Client: The target is the SUKH-3 immunity protein of a toxin-antitoxin system from Actinomycetes.

Target sequence: MTPDEATEVARSCPPVSLPEDVRRVLTAVGWRSDRDVSAWVSTWLRDLYAGIPGSADRLPIHPAARELLDEFGGLSFRQLKQPGSTSGGYDVQVWPTEGRVLVDLFVAFGTDIGVPVFPLAWYEDGPGDIVCAADGRVYLLHEAGEFLIGATPDEAIIRLVRGEPFTPVDDHGEPLRH

Starting minibinder: SAIMRALRMQKRFLWLAGKAEDFPGDEEIKELVERSQAALDRLMAGEMTEEVFEELEELLEELEEAVEEAREAAQ

Co-folded model of the target and the binder:
């Protein structure tokens, strides 16, 4: 799917209303419900692919990741802190991030779960890499393992901002059973 | 998987090695970076044993501590 087709699909979906607590955090760092940084994302993609030989072929951006970055790219926020819990309270930097893009990591994970993934964000705890799968699932790749953040982009944004715990997954990207 | 574990450790190493560049005169940090790179090279060459994983994990913990200590001393 081309970048233009990805944008077209995004416009045809009804807007998803984010919860008030999530909107407050995002708005404080520059988010608006009509935010569109697609021109900036195109520039960043050009720079990424020019800077890492072969990456355009190995790590092509897919529509789900493009839609997320067009809305949230360039934002940095701190998770809300869950009361009485150790989860939450960490920084999230949506792409572009200061960290090096390790193409092999994302290719290997995409192979394991059977769908391509693209990097979305840097997560302070770990640190970790937050990635979007082509079917919209969002994962954390962490030194302790791989975790499902959300089954959809909206669910993932909500859980990220709220600082909710993430779900460990097996080698195929499926939530662990006991 | 062993491959994913090795790649996650490579990512952590690259992050720490990048921070280590702020302290080029620190011999402990330099030695830890070199030893960490050597252990990572063994993993990436296919020596993916628990012994090598544990060795690299320990080296990365020491490197992180050394970098943090150097950062605090420079404040």
């Amino acid at each position: 799917m081309t970048p233009d087709e990805a944008t077209e699909v995004a416009r045809s979906c009804p807007p998803v209303s984010l919860p008030e607590d999530v909107r407050r955090v995002l708005t404080a760092v520059g988010w608006r419900s009509d935010r569109d940084v697609s021109a900036w994302v195109s520039t960043w993609l050009r720079d990424l692919y020019a800077g890492i030989p072969g990456s355009a072929d190995r790590l092509p951006i897919h529509p789900a990741a493009r839609e997320l970055l067009d809305e949230f790219g360039g934002l940095s926020f701190r998770q809300l802190k869950q009361p009485g819990s150790t989860s939450g309270g960490y920084d999230v930097q949506v792409w572009p991030t200061e960290g090096r893009v390790l193409v092999d990591l994302f290719v290997a994970f995409g192979t394991d779960i059977g769908v391509p993934v693209f990097p979305l964000a840097w997560y302070e705890d770990g640190p970790g890499d937050i990635v979007c799968a082509a079917d919209g699932r969002v994962y954390l790749l962490h030194e302790a393992g791989e975790f499902l953040i959300g089954a959809t982009p909206d669910e993932a944004i909500i859980r990220l901002v709220r600082g909710e715990p993430f779900t460990p997954v097996d080698d195929h990207g499926e939530p662990l059973r006991h | 998987s062993a491959i994913m574990r090795a790649l996650r450790m490579q990512k952590r190493f690259l992050w720490l090695a990048g921070k280590a560049e702020d302290f080029p005169g620190d011999e402990e940090i330099k030695e830890l970076v070199e030893r960490s790179q050597a252990a990572l090279d063994r993993l990436m060459a296919g020596e993916m044993t628990e012994e090598v994983f544990e060795e690299l994990e320990e080296l990365l913990e020491e490197l992180e501590e050394a970098v943090e200590e150097a950062r605090e001393a420079a404040q």

Consultant: All structures and outcomes here are computed, from predicted complexes assessed at the interface, and none is measured.

Client: What does L7F do to the binder?

Consultant: It underperforms the starting design in silico. Binder L7, in the first helix, rests against D104 and L105 on a target helix. With phenylalanine there is no reliable predicted complex, perhaps because the rigid ring fits poorly where leucine sits.

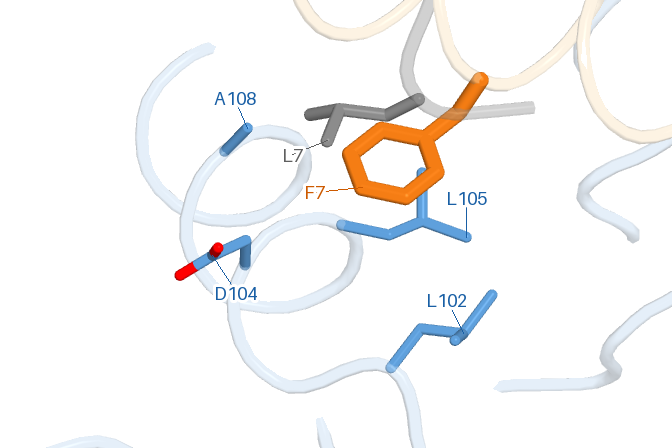
L7F beside target D104 and L105, with the old side chain gray, the new one orange and target residues blue. The close-ups each come from a single predicted structure, whose polar contacts are dashed; the text counts only contacts that most of the models share.

Client: How does R8Y fare?

Consultant: The calculation disfavors it. Binder R8 forms a salt bridge with target E146 and hydrogen bonds to the backbone of H142 and E143. Tyrosine lacks the charge and multiple donors suited to this acidic patch, which may be why the binder's placement becomes uncertain.

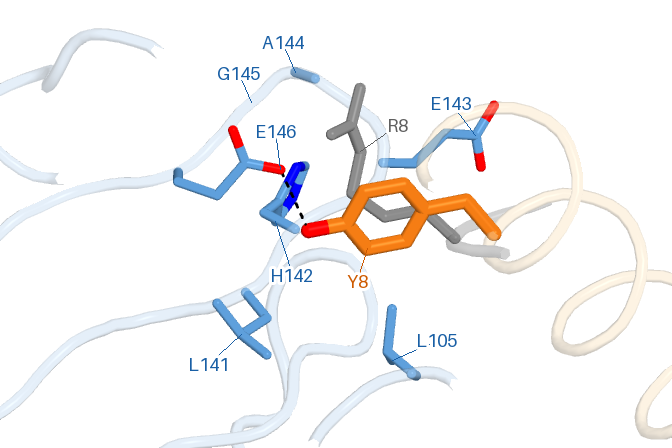
R8Y with target H142, E143, G145 and E146.

Client: And L14K?

Consultant: The modelled interaction gets weaker, and no dependable pose emerges. Binder L14 only grazes target R100, so lost contact explains little. Placing a positive charge near that arginine may be the problem.

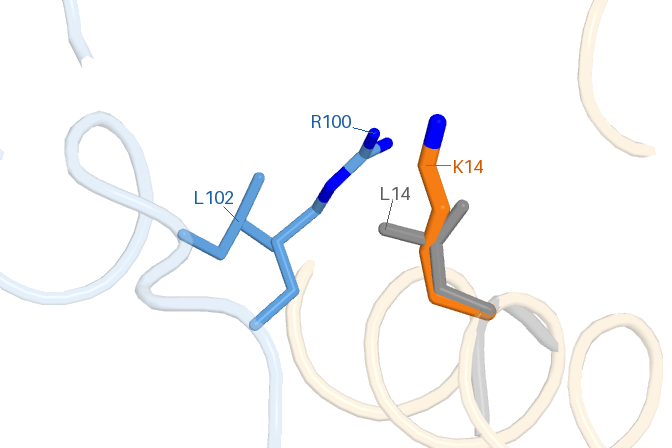
L14K laid onto the earlier design's pose, with target R100 and L102.

Client: What about L7H?

Consultant: It is predicted to be damaging. Histidine puts a polar ring where leucine meets target D104 and L105, and the model cannot place the binder with confidence. As with phenylalanine, shape may matter.

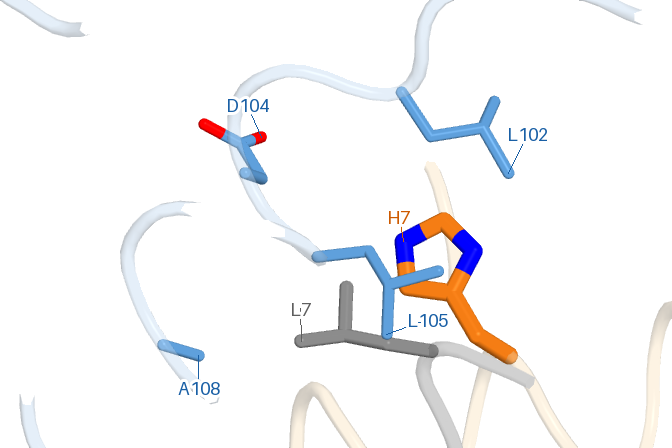
L7H near target L102, D104, L105 and A108.

Client: What happens with L7D+R12Q?

Consultant: This design underperforms in silico, with no trustworthy pose. Aspartate brings a negative charge beside target D104, while glutamine cannot keep the salt bridge from binder R12 to target E143. Either could be responsible.

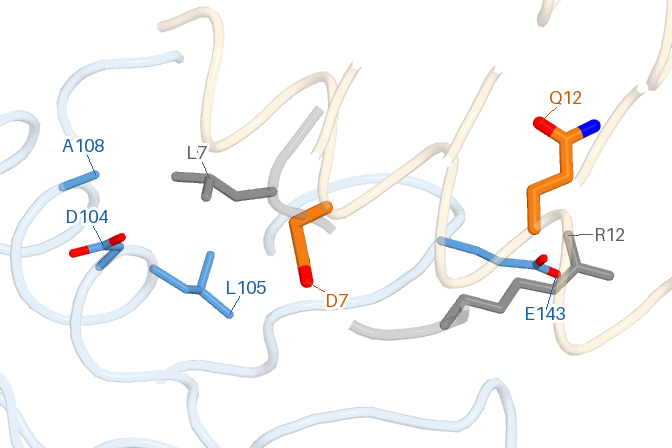
L7D+R12Q with target D104, L105 and E143.

Client: And L7E+R12M?

Consultant: The pair is disfavored, and its docking is unresolved. Again an acid replaces the leucine beside target D104, and a neutral residue replaces the partner of target E143. Their effects cannot be separated.

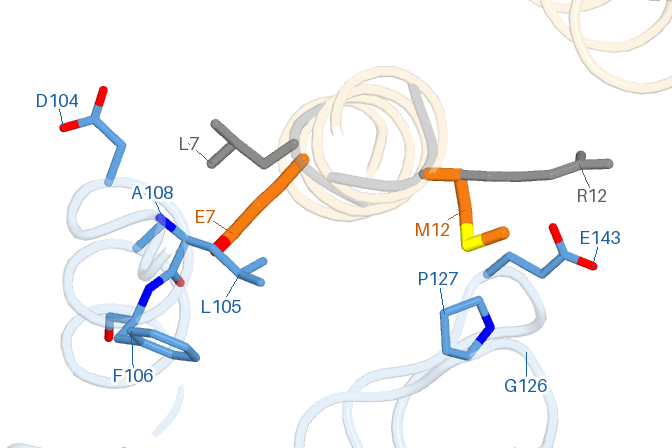
L7E+R12M laid onto the earlier design's pose, with target D104, L105 and E143.

Client: What does R12K do?

Consultant: It outperforms the starting design by a wide margin in silico and becomes the current lead. Lysine keeps the salt bridge to target E143 and also reaches the loop residue G126, touching it and hydrogen bonding to its backbone. Binder R8 now lies against target E146 too. The compact amine seems better placed than arginine's broad tip to link these two target loops.

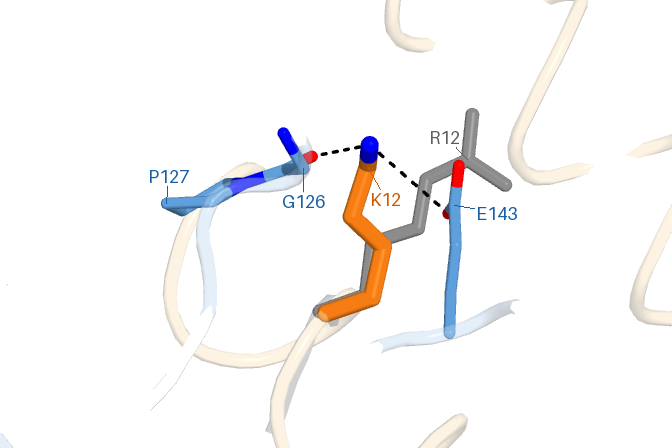
R12K with target G126, P127 and E143.

Client: With K12 in place, how does R8Y+K12A compare?

Consultant: The modelled interaction gets much weaker, leaving no credible pose. The design gives up the charges that pair with target E146 and E143, along with the bond to G126. R8Y is already disfavored alone, so alanine's share is unknown.

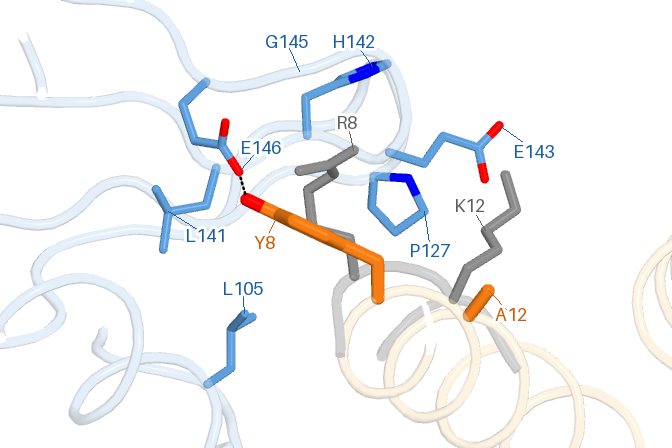
R8Y+K12A with target H142, E143 and E146.

Client: What about I3K?

Consultant: It is predicted to be advantageous, and joins R12K in the current lead. Binder I3 has no consistent target contact, and lysine only brushes target A108. That hardly explains the gain, though a positive charge may suit this generally acidic surface.

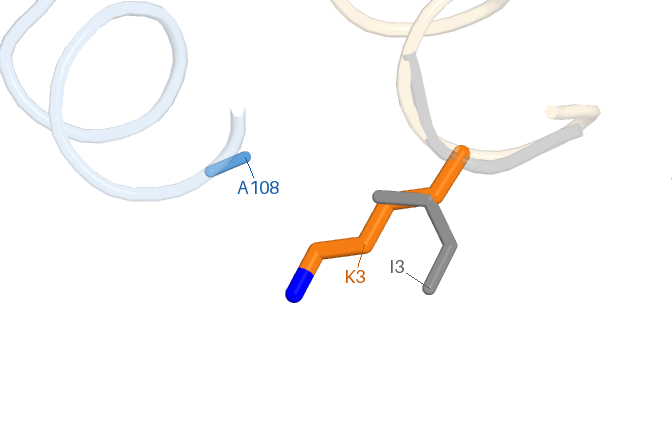
I3K beside target A108.

Client: How does L7K do?

Consultant: The calculation strongly disfavors it, and finds no convincing pose. Lysine could in principle pair with target D104, but leucine's branched, nonpolar contact with that residue and L105 appears to matter more.

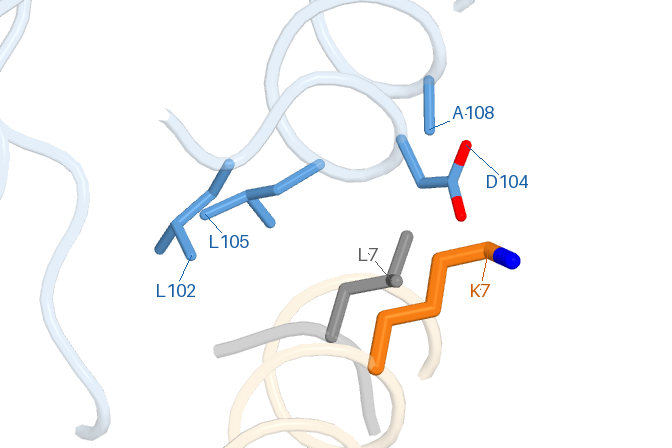
L7K near target D104, L105 and A108.

Client: And A39V?

Consultant: It is predicted to be tolerated, with about the same outcome, so the current lead stays. Position 39 is in the binder's second helix, and neither alanine nor valine makes steady contact with the target.

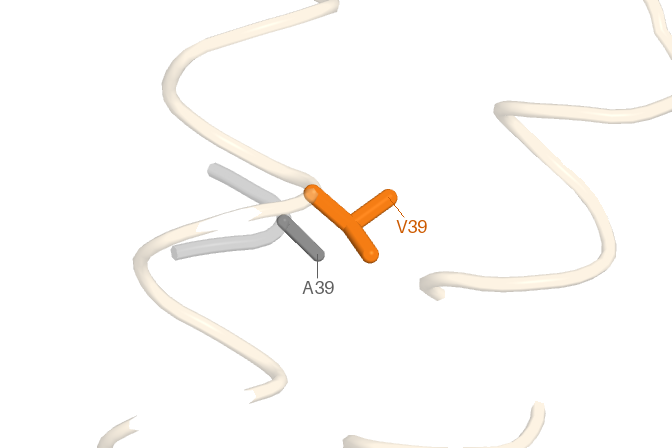
A39V, with no target residue close enough to draw.

Client: What comes of M4F+L7R?

Consultant: It underperforms heavily in silico, without a settled pose. Binder M4 lies against target L105, A108, F109 and E146, where a rigid ring might crowd the fit. Arginine meanwhile puts a charge in place of L7. Given the other substitutions at position 7, phenylalanine need not be the cause.

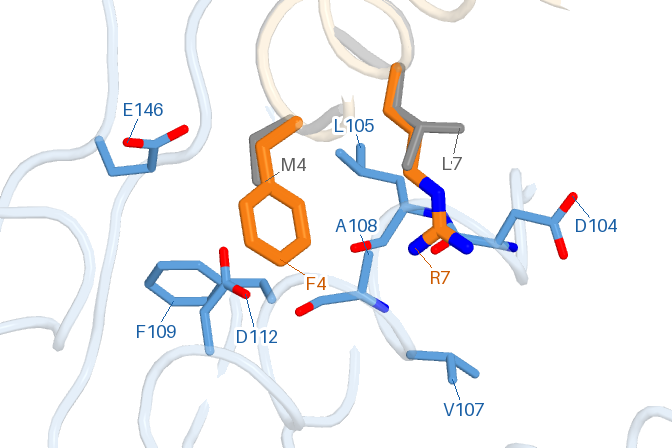
M4F+L7R laid onto the earlier design's pose, with target D104, L105, A108 and F109.

Client: What does A20G change?

Consultant: The modelled interaction is essentially unchanged, and the substitution is not kept. Glycine can loosen a helix, but this position in the binder's first helix has no lasting target contact before or after.

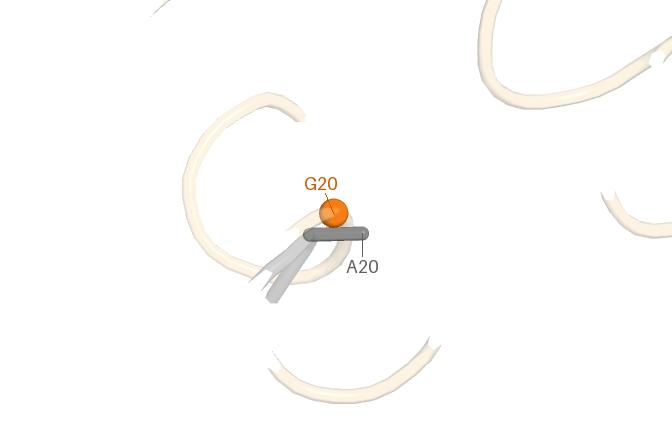
A20G, with no target residue near enough to show.

Client: And M9L?

Consultant: The calculation is about neutral on it, so M9 stays. Although it neighbors binder R8, neither methionine nor leucine here engages the target consistently, and both suit a helix.

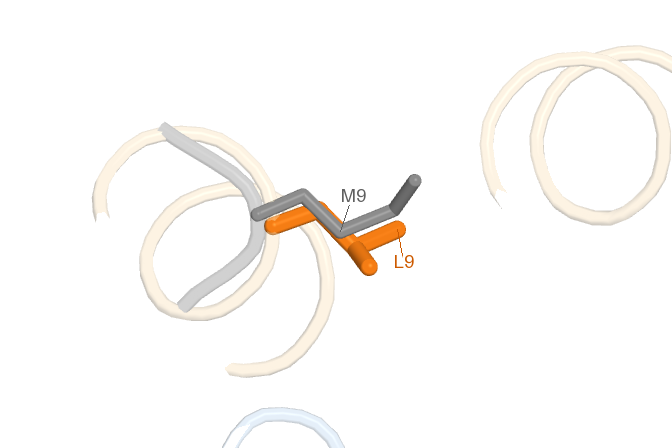
M9L, with no target residue within drawing range.

Client: How about M4V+Q10L?

Consultant: This design is favored by the calculation, and both substitutions enter the current lead. Valine keeps methionine's contacts with target A108, F109 and E146 but loses L105. Leucine, like the glutamine before it, meets target L102, now as a nonpolar partner.

New hydrogen bonds also appear, from binder S1 to target D112, from binder R8 to the backbone of target E143, and from binder K11 to the backbone of target R100. The helix may be seating more closely, but neither substitution can be credited alone.

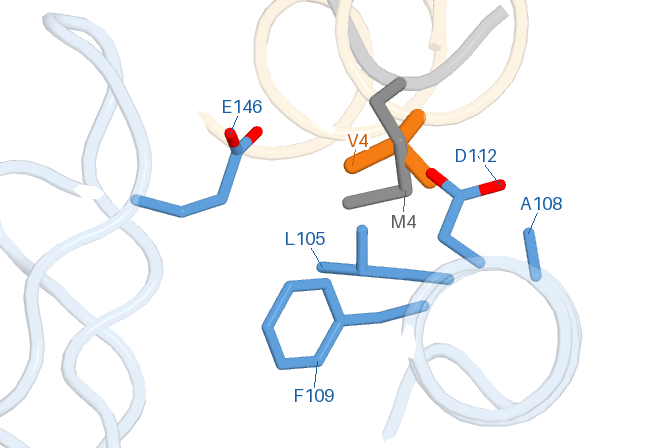
M4V with target L105, A108, F109 and E146.

Client: What does L7D do by itself?

Consultant: It is predicted to be severely damaging, and the binder's position becomes unclear. Aspartate probably repels target D104 while offering L105 little nonpolar surface. This suggests that L7D could account for the earlier L7D+R12Q result, though the surrounding sequence differs.

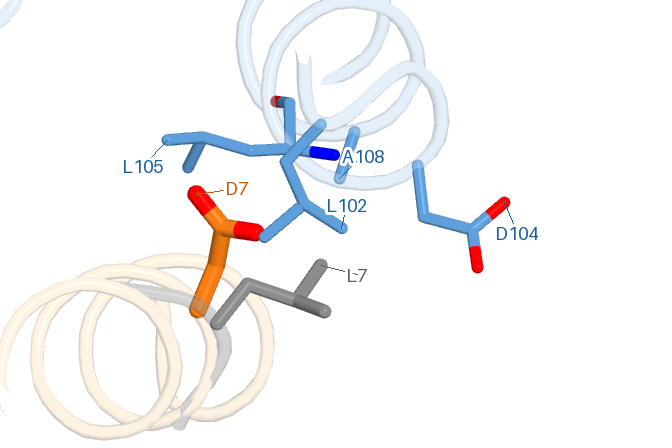
L7D laid onto the earlier design's pose, with target D104 and L105.

Client: And W15Y?

Consultant: It is predicted to be tolerated, roughly matching the current lead, which keeps W15. Both rings rest on target P127. Proline pairs well with aromatic faces, and the smaller ring seems sufficient.

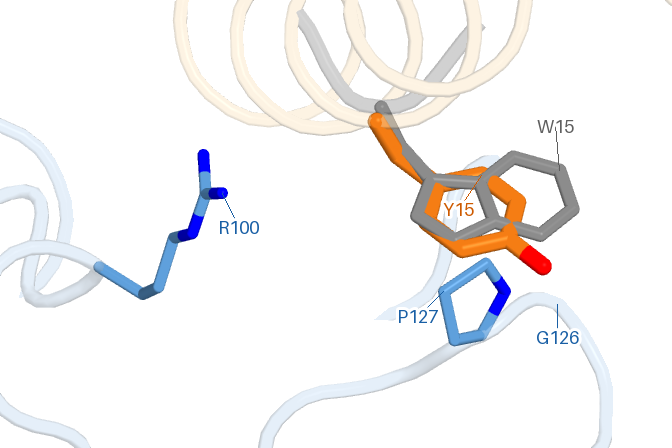
W15Y with target R100, G126 and P127.

Client: What about S1F+L7I?

Consultant: The modelled interaction gets far weaker, with no reliable placement. Binder S1 hydrogen bonds through its backbone to target D112 and D171, and through its hydroxyl to D112. Phenylalanine removes that hydroxyl and adds bulk, while isoleucine shifts the branch point of the side chain facing target D104 and L105. Either or both may be at fault.

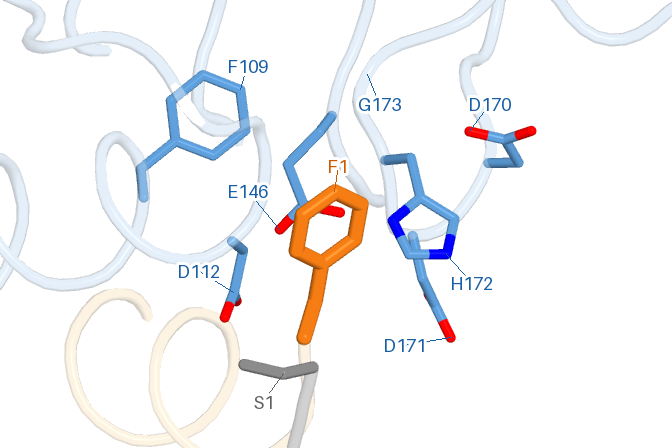
S1F with target F109, D112 and D171.

Client: Which design comes out best overall?

Consultant: The one carrying I3K+M4V+Q10L+R12K, which far outperforms the starting design in silico and has a confidently predicted interface.

Its sequence: SAKVRALRMLKKFLWLAGKAEDFPGDEEIKELVERSQAALDRLMAGEMTEEVFEELEELLEELEEAVEEAREAAQ

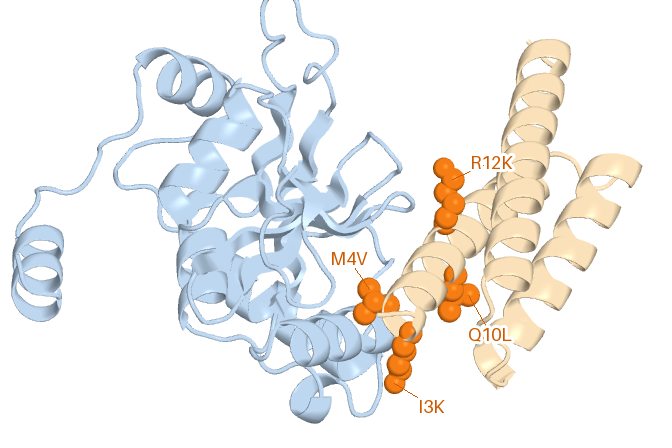
The whole final complex, with the target pale blue, the binder pale orange and side chains that differ from the start as orange spheres.

Client: So what does this target want from a binder?

Consultant: The predictions favor one helix that combines nonpolar contacts with well-placed positive charges. On the nonpolar side, they favor binder L7 against target D104 and L105, where every design that replaces it fares worse. Binder V4 against target A108 and F109 and binder L10 against target L102 are favored as a pair. Either tryptophan or tyrosine serves at binder position 15, over target P127.

Among the charges, the best model has binder R8 pairing with target E146, binder K11 with target D129, and binder K12 with target E143, each also bonding to target backbone. Lysine is strongly preferred over arginine at position 12, and preferred over isoleucine at position 3. At the helix's start, the small, polar S1 meets target D112 and D171.

The predictions argue against rings or charges at binder position 7, tyrosine at 8 and lysine at 14, while the substitutions at 9, 20 and 39 make little difference. Binder E64 remains near the like-charged target E143, a possible repulsion that none of these designs tests.